Interviewer: What is the target, and where does the binder sit on it?

Designer: It is a bacterial MoaD/ThiS family protein. A 64-residue minibinder lays two helices against a largely hydrophobic patch of its strands and neighbouring loops, with charged residues around the rim. All structures and binding outcomes here are computer predictions, not measurements.

Interviewer: The target sequence is: MSTGTATVRVELFGVPQLLTGRRQVEVPGRTLREVAGALAREFPALAGSVVDPATGWINGGYLFVVDGRFTRDPSCPVGPESSVLLVSAQAGGAS

The starting binder, our first reference, is: SPENASEEELELIKIAAQILVDDARFRGGKLSKGARKFIEYFIENTKSEELKKIFSEALEELSN

This is the structural model for those sequences.
Amino acid sequence: MSTGTATVRVELFGVPQLLTGRRQVEVPGRTLREVAGALAREFPALAGSVVDPATGWINGGYLFVVDGRFTRDPSCPVGPESSVLLVSAQAGGAS
Amino acid sequence: SPENASEEELELIKIAAQILVDDARFRGGKLSKGARKFIEYFIENTKSEELKKIFSEALEELSN
């Protein structure tokens, strides 16, 4: 059996950092969607507030940064050499 | 004009960049490599000379 599971290092800023008490975490996933799901499973405090359990994706007010670039694409590929940040950003505070 | 979508994205990026700067300032001035790359990308892409200056000075302050 192959052990080709990719582990992605995610740095946490703002609310995700406060809720987990961690500056960075490692979770499995080959795309940002898979990473978001793994974050919610491994850190239940993120489920609901940061990751919507119905969609398996991050809520409004959060963003991913991959290799220095902002993205909202859940299909964005990631791997062990990727730089991934999860950051609070509350530009849409009227909602 | 399609600037509304770009303007909204730039605002989110600016807010995130500020959070990264504030985090580094409160943690003894250390800015992670990923955070630094993101702020550099913002500086390269913002049309605001004021914001370029603000974030460039922050990067110099927060250099390792």

Summarise what A5F with R27D does to binding.

Designer: Predicted binding is enhanced. In a binder loop, A5 has no steady contact, whereas F5 rests on target F70. On helix 1, D27 turns a like-charge encounter with target R23 into a salt bridge, and binder D23 gains a hydrogen bond to target Q17. Either replacement could be responsible, and both enter the reference.

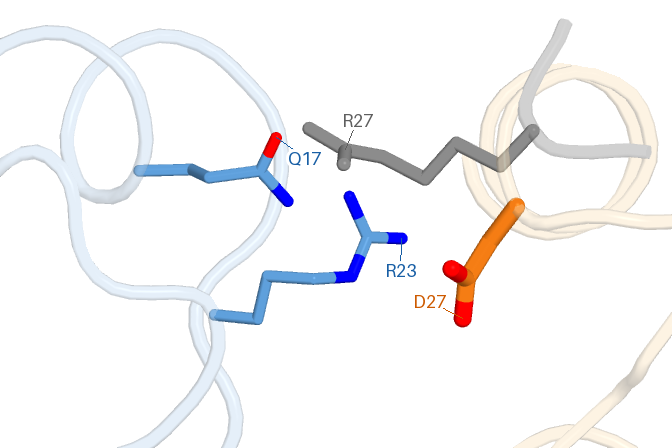
R27D beside target Q17 and R23, with the old side chain gray, the new one orange and target residues blue. Throughout, dashed lines are the polar contacts of just the one model drawn; a bond that most other predictions lack is treated as absent in the text.

Interviewer: Does S32H with F38T tend to improve or spoil binding?

Designer: It spoils predicted binding badly. On helix 2, binder F38 spans target V65, G68 and F70, while threonine reaches only V65. The binder's loop H32 keeps serine's hydrogen bond to target E11 and adds contacts with target R23 and F13, but binder E9 loses its salt bridge to target R72. Losing the ring may outweigh the additions.

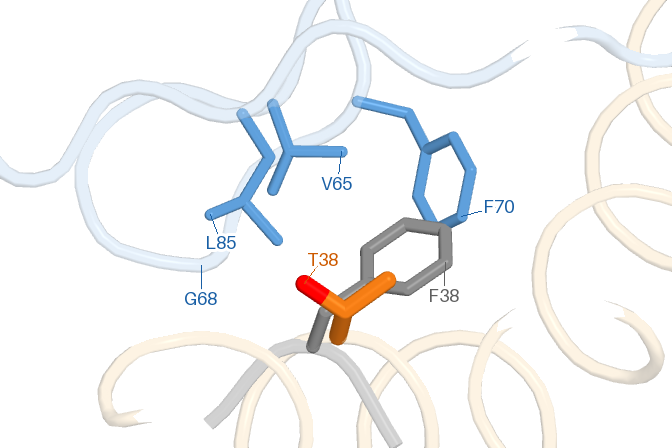
F38T with target V65, G68, F70 and L85.

Interviewer: Statement: D23M with A35Y would impair recognition of the target. True?

Designer: True, severely, and no reliable pose is predicted. In the reference, D23 on helix 1 touches target F13, hydrogen-bonds to Q17 and pairs with R23, while A35 on helix 2 grazes target L85. Methionine gives up the charge and tyrosine may crowd the interface, but their effects cannot be separated.

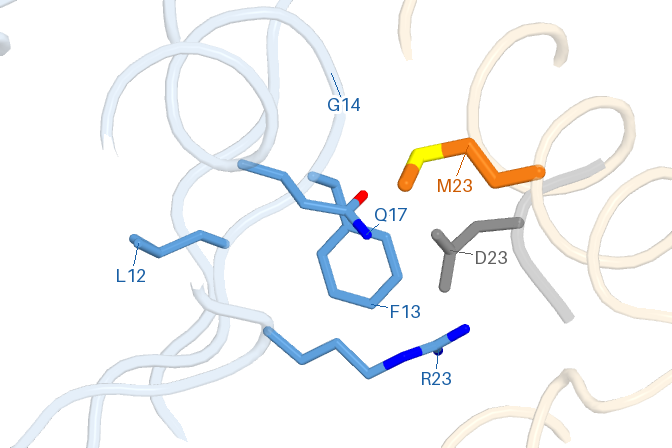
D23M near target F13, Q17 and R23.

Interviewer: What is the binding consequence of I15H with A16L?

Designer: Greatly reduced binding is predicted, and the pose shifts. On helix 1, H15 keeps target A91 but loses A89, while L16 trades target L63 for F70 and retains V87. Binder I19 and L20 lose target V87 and L85 respectively. Perhaps leucine is too large for the space alanine occupies.

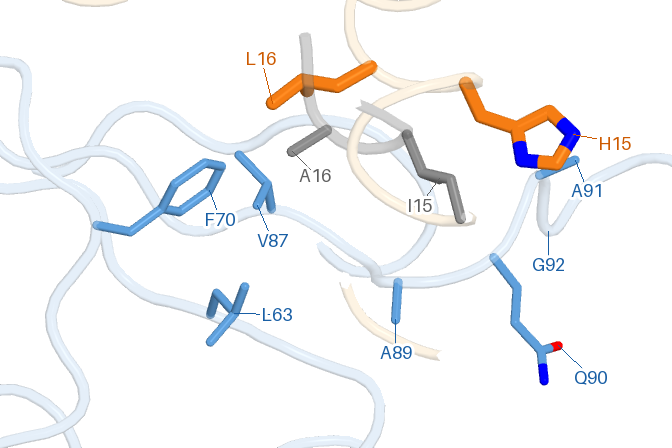
I15H and A16L among target L63, F70, V87, A89 and A91.

Interviewer: Tell me whether F5W improves or spoils binding.

Designer: It seems to do neither in the prediction. The tryptophan in the binder's loop lacks phenylalanine's steady contact with target F70, which suggests that this contact contributes little. The reference keeps F5.

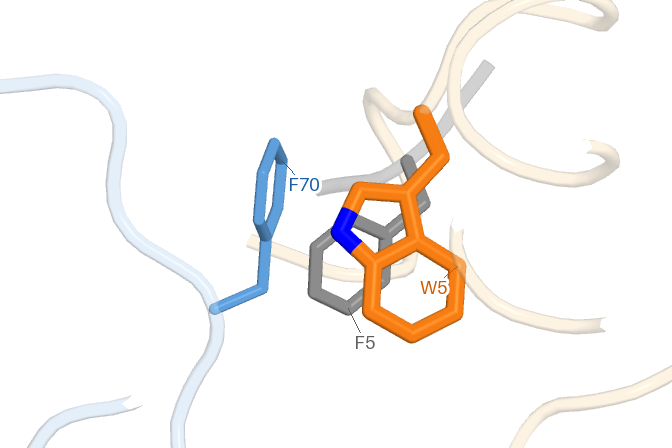
F5W beside target F70.

Interviewer: G34T would impair recognition. True?

Designer: True, predicted recognition is impaired. G34 on helix 2 only brushes target G68, S83 and L85. Threonine hydrogen-bonds to the target's G68 backbone and S83 and leans on L85, but binder D23 and S32 lose their hydrogen bonds to target Q17 and E11. The local gain apparently costs a better fit elsewhere, so G34 stays.

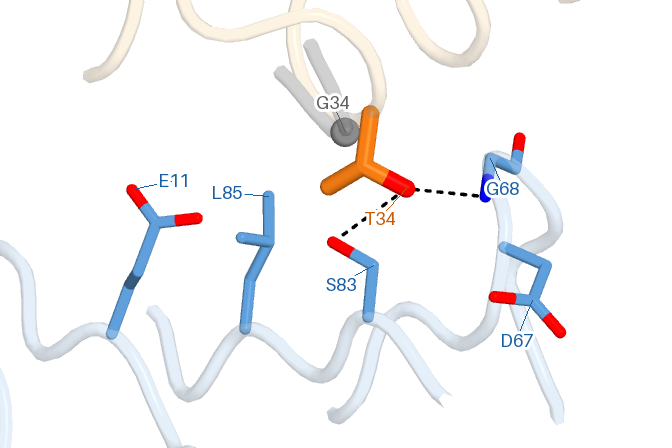
G34T with target E11, G68, S83 and L85.

Interviewer: Summarise the effect of A16W with F38Y.

Designer: Computed binding is sharply reduced, with no dependable pose. Binder A16 normally nestles against target L63 and V87, and binder F38 covers target V65, G68 and F70. Tryptophan adds considerable bulk, and tyrosine brings a hydroxyl to a hydrophobic surface. Either could disturb the fit.

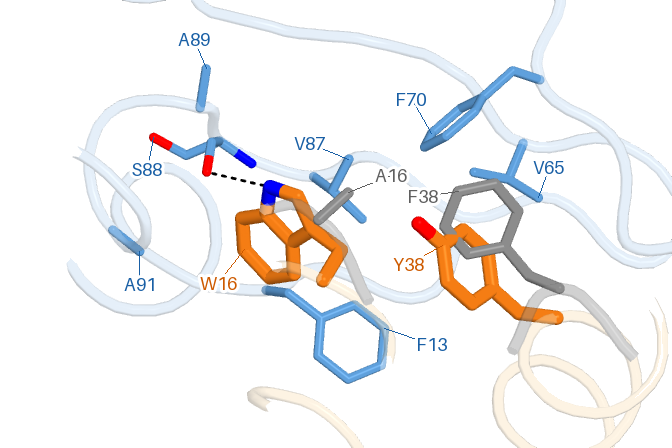
A16W and F38Y near target V65, F70 and V87.

Interviewer: Does I13M tend to help or harm binding?

Designer: It helps predicted binding, and this variant becomes the reference. Both side chains reach from helix 1 to target F70, so the contacts alone do not explain the gain. Flexible, unbranched methionine may settle against the ring more comfortably than isoleucine.

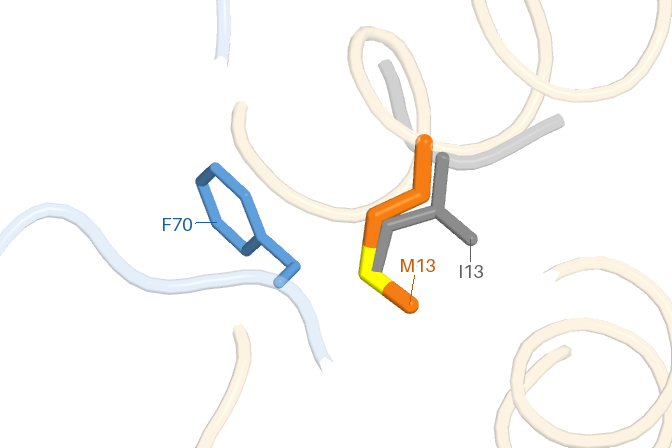
I13M beside target F70.

Interviewer: Statement: M13F with F38E would impair recognition. True?

Designer: True, predicted recognition is far poorer, and the binder has no trustworthy placement. Binder M13 and F38 both lie against target F70 in the reference. This variant stiffens one side chain and puts a charge in place of the other. Burying glutamate is a plausible cost, though it is not isolated here.

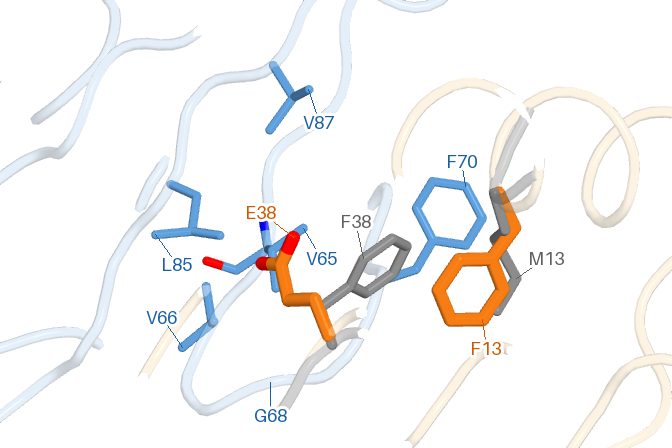
M13F and F38E, laid onto the earlier design's pose, with target V65, G68 and F70.

Interviewer: What does G29E mean for binding?

Designer: Predicted binding is essentially unaltered. Neither glycine nor glutamate at this binder loop position makes a lasting contact with the target. Binder I15 picks up target A91 without evident benefit, and G29 remains.

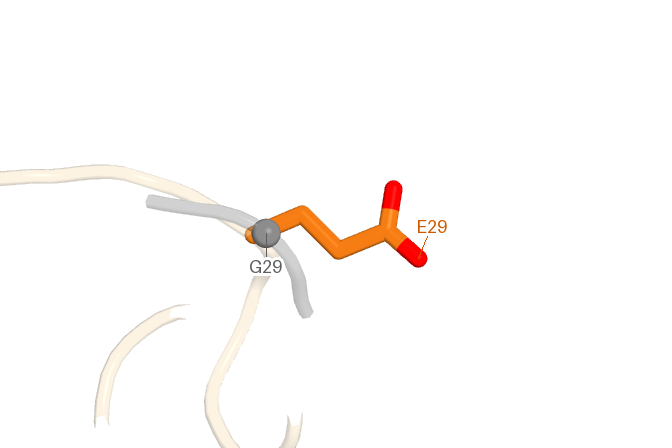
G29E, with no target residue close enough to be drawn.

Interviewer: Tell me whether L12S with D27R improves or spoils binding.

Designer: It improves modelled binding, and both helix 1 replacements are carried forward. Binder L12 rests on target A89 and A91, whereas serine just skims L63 and A89, and binder I15 gains target Q90. Binder D27, which in this reference touches target R23 without a salt bridge, reverts to arginine, bringing like charges together again. The contacts offer no clear explanation, although a smaller residue at binder position 12 might let the helix sit better.

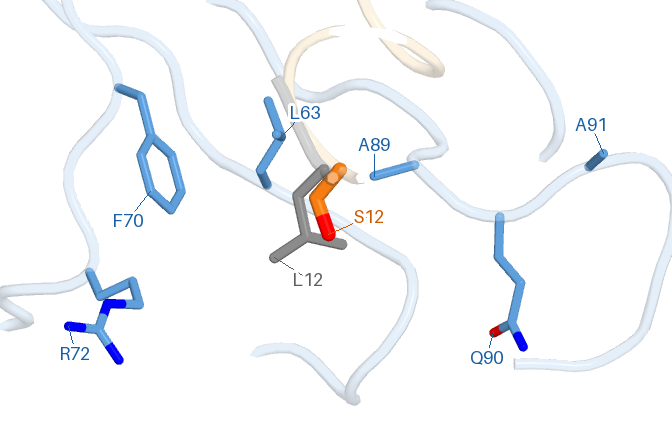
L12S among target L63, A89, Q90 and A91.

Interviewer: F38Q would impair recognition. Is that true?

Designer: True, it is predicted to be severely impaired, leaving no credible pose. This time binder F38 is replaced alone. Glutamine is fairly long but polar, so the patch formed by target V65, G68 and F70 appears to need a broad hydrophobic partner. That also fits the variants carrying threonine or glutamate here.

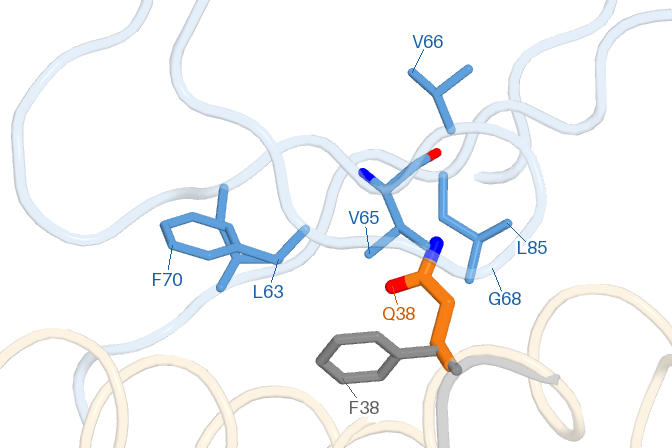
F38Q, laid onto the earlier design's pose, with target V65, G68 and F70.

Interviewer: Summarise the binding consequence of L20Y.

Designer: Much weaker binding is expected. From helix 1, tyrosine meets target F13, L85 and V87 just as leucine does, but binder E9 loses target F70 and binder A16 loses target L63. The larger, hydroxyl-bearing ring may prop the helix away from the surface while keeping its own neighbours.

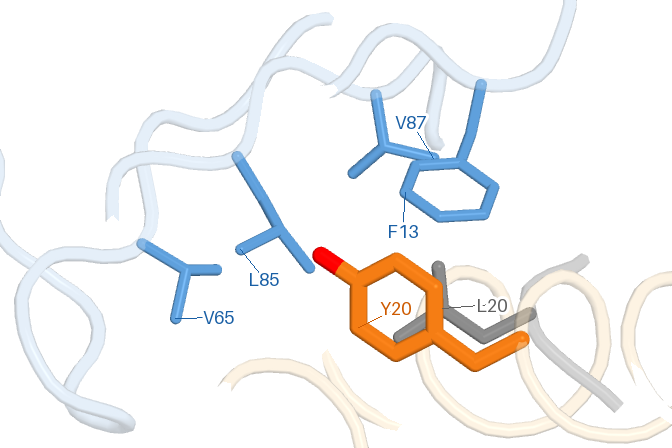
L20Y with target F13, L85 and V87.

Interviewer: Does A16V with R27S improve or spoil binding?

Designer: It spoils predicted binding considerably. Binder V16 keeps target V87 but swaps L63 for F70, as leucine does. Binder S27 hydrogen-bonds to target R23, removing the like-charge pairing, yet binder I19 loses target F13 and S88, and binder L20 loses target V87. Every variant that enlarges A16 fares poorly, suggesting tight space, though each carries a second replacement.

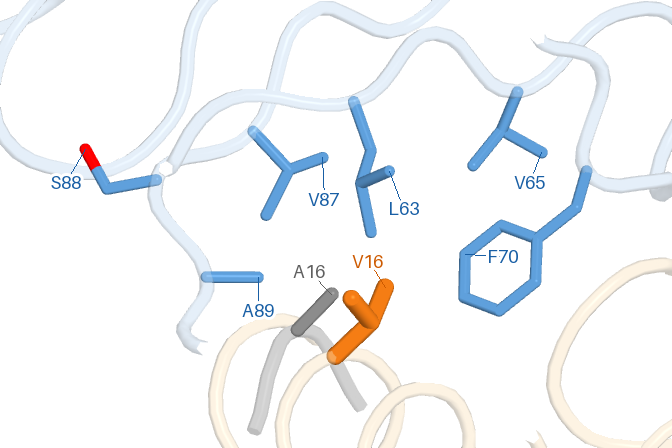
A16V near target L63, F70 and V87.

Interviewer: Statement: Y41W would impair recognition. True?

Designer: Not true; predicted recognition stays steady. On helix 2, tyrosine lies against target R69, and tryptophan keeps that contact while also reaching F70. Either ring seems adequate alongside the arginine, and the reference retains Y41.

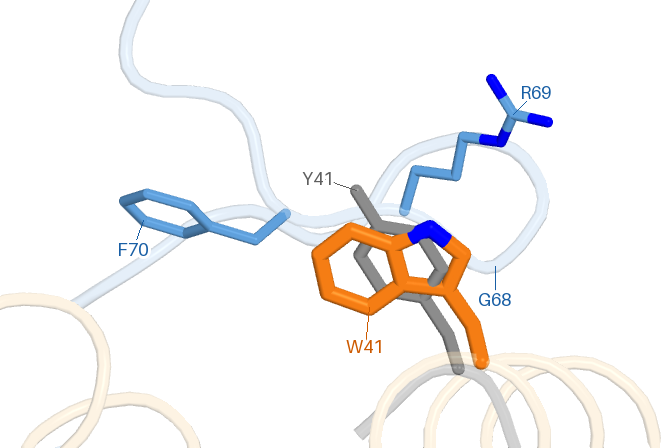
Y41W with target G68, R69 and F70.

Interviewer: Sum up the effect of M13Y with D23M.

Designer: Computed binding is greatly reduced. Binder Y13 still touches target F70, and binder M23 still touches target F13. Elsewhere on helix 1, however, E9, A16 and I19 lose target F70, L63 and F13 respectively. The helix seems less well seated, and either replacement could be the cause.

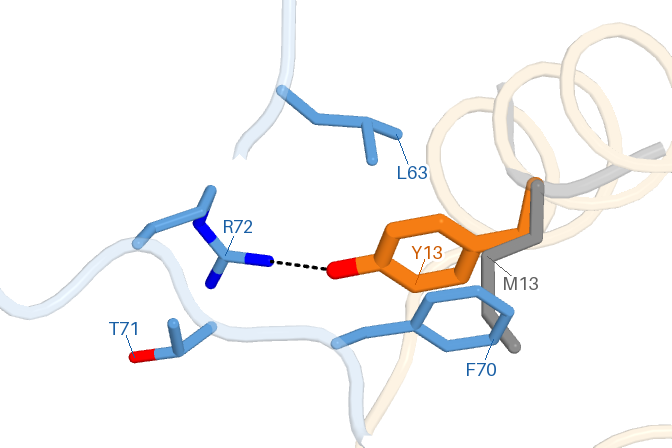
M13Y near target L63, F70 and R72.

Interviewer: Does A35L with Y41R tend to help or harm binding?

Designer: It does great harm to predicted binding. Binder L35 makes only glancing contact with target E11, F13 and L85. Binder R41 leaves target R69 for G68 and a hydrogen bond to the D67 backbone. Target F70 gains binder A16 and F42 but loses binder F5 and E9. Added bulk or repulsion between the arginines might drive this rearrangement.

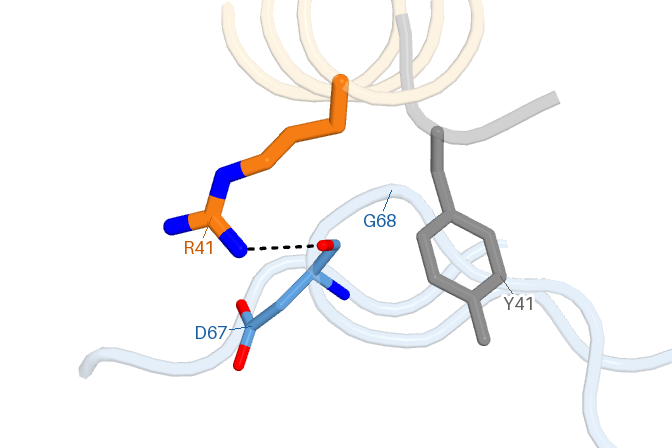
Y41R with target D67 and G68, the old binder laid onto the new pose.

Interviewer: L20I would impair recognition. True?

Designer: Not true; modelled recognition is about the same. Binder I20 keeps target F13 and V87 while losing L85. Set beside the tyrosine variant, this suggests the site tolerates a change in branching if size and hydrophobicity are preserved. L20 stays.

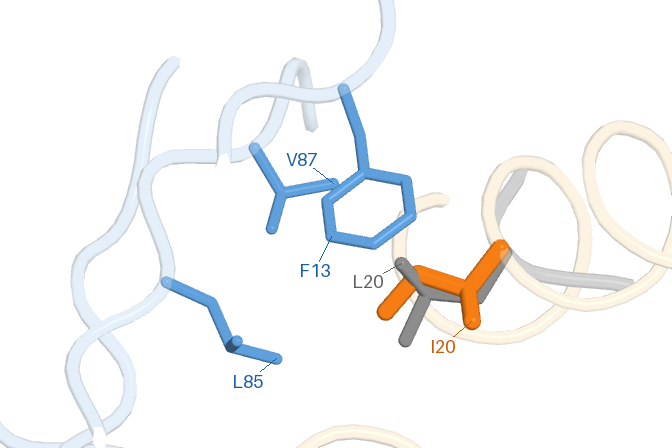
L20I with target F13, L85 and V87.

Interviewer: Which design comes out best overall?

Designer: The variant carrying A5F, L12S and I13M, with R27 as in the start. Its predicted binding is far better than the starting binder's, and its interface is modelled with confidence. Its sequence is: SPENFSEEELESMKIAAQILVDDARFRGGKLSKGARKFIEYFIENTKSEELKKIFSEALEELSN

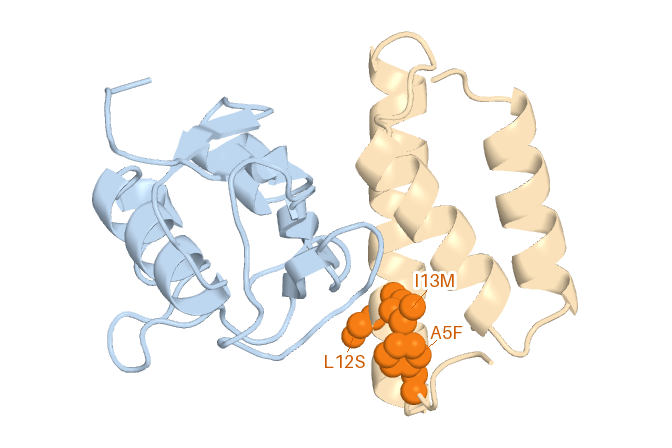
The whole final complex, with the target pale blue, the binder pale orange and side chains that differ from the start as orange spheres.

Interviewer: What does this target want from a binder?

Designer: The predictions favor a closely fitted hydrophobic centre. On the binder, that means phenylalanine at 38 over target V65, G68 and F70, methionine at 13 against target F70, and leucine or isoleucine at 20 beside target F13 and V87. Binder position 16 appears best kept small, while I15 and I19 extend the packing along target V87 to Q90.

At the rim, the favored design pairs binder E9 with target R72, binder S32 with target E11 and binder D23 with target F13. Tyrosine or tryptophan at binder position 41 suits target R69. Binder position 12 needs no large side chain, and a salt bridge from 27 appears optional.

The predictions argue against replacing binder F38 with a polar residue, or placing tyrosine at 20 or threonine at 34. More tentatively, since these replacements come paired with others, they disfavor bulk at binder positions 16 and 35, aromatic rings at 13 and methionine at 23. An added hydrogen bond seems worth little if it unsettles the rest of the interface.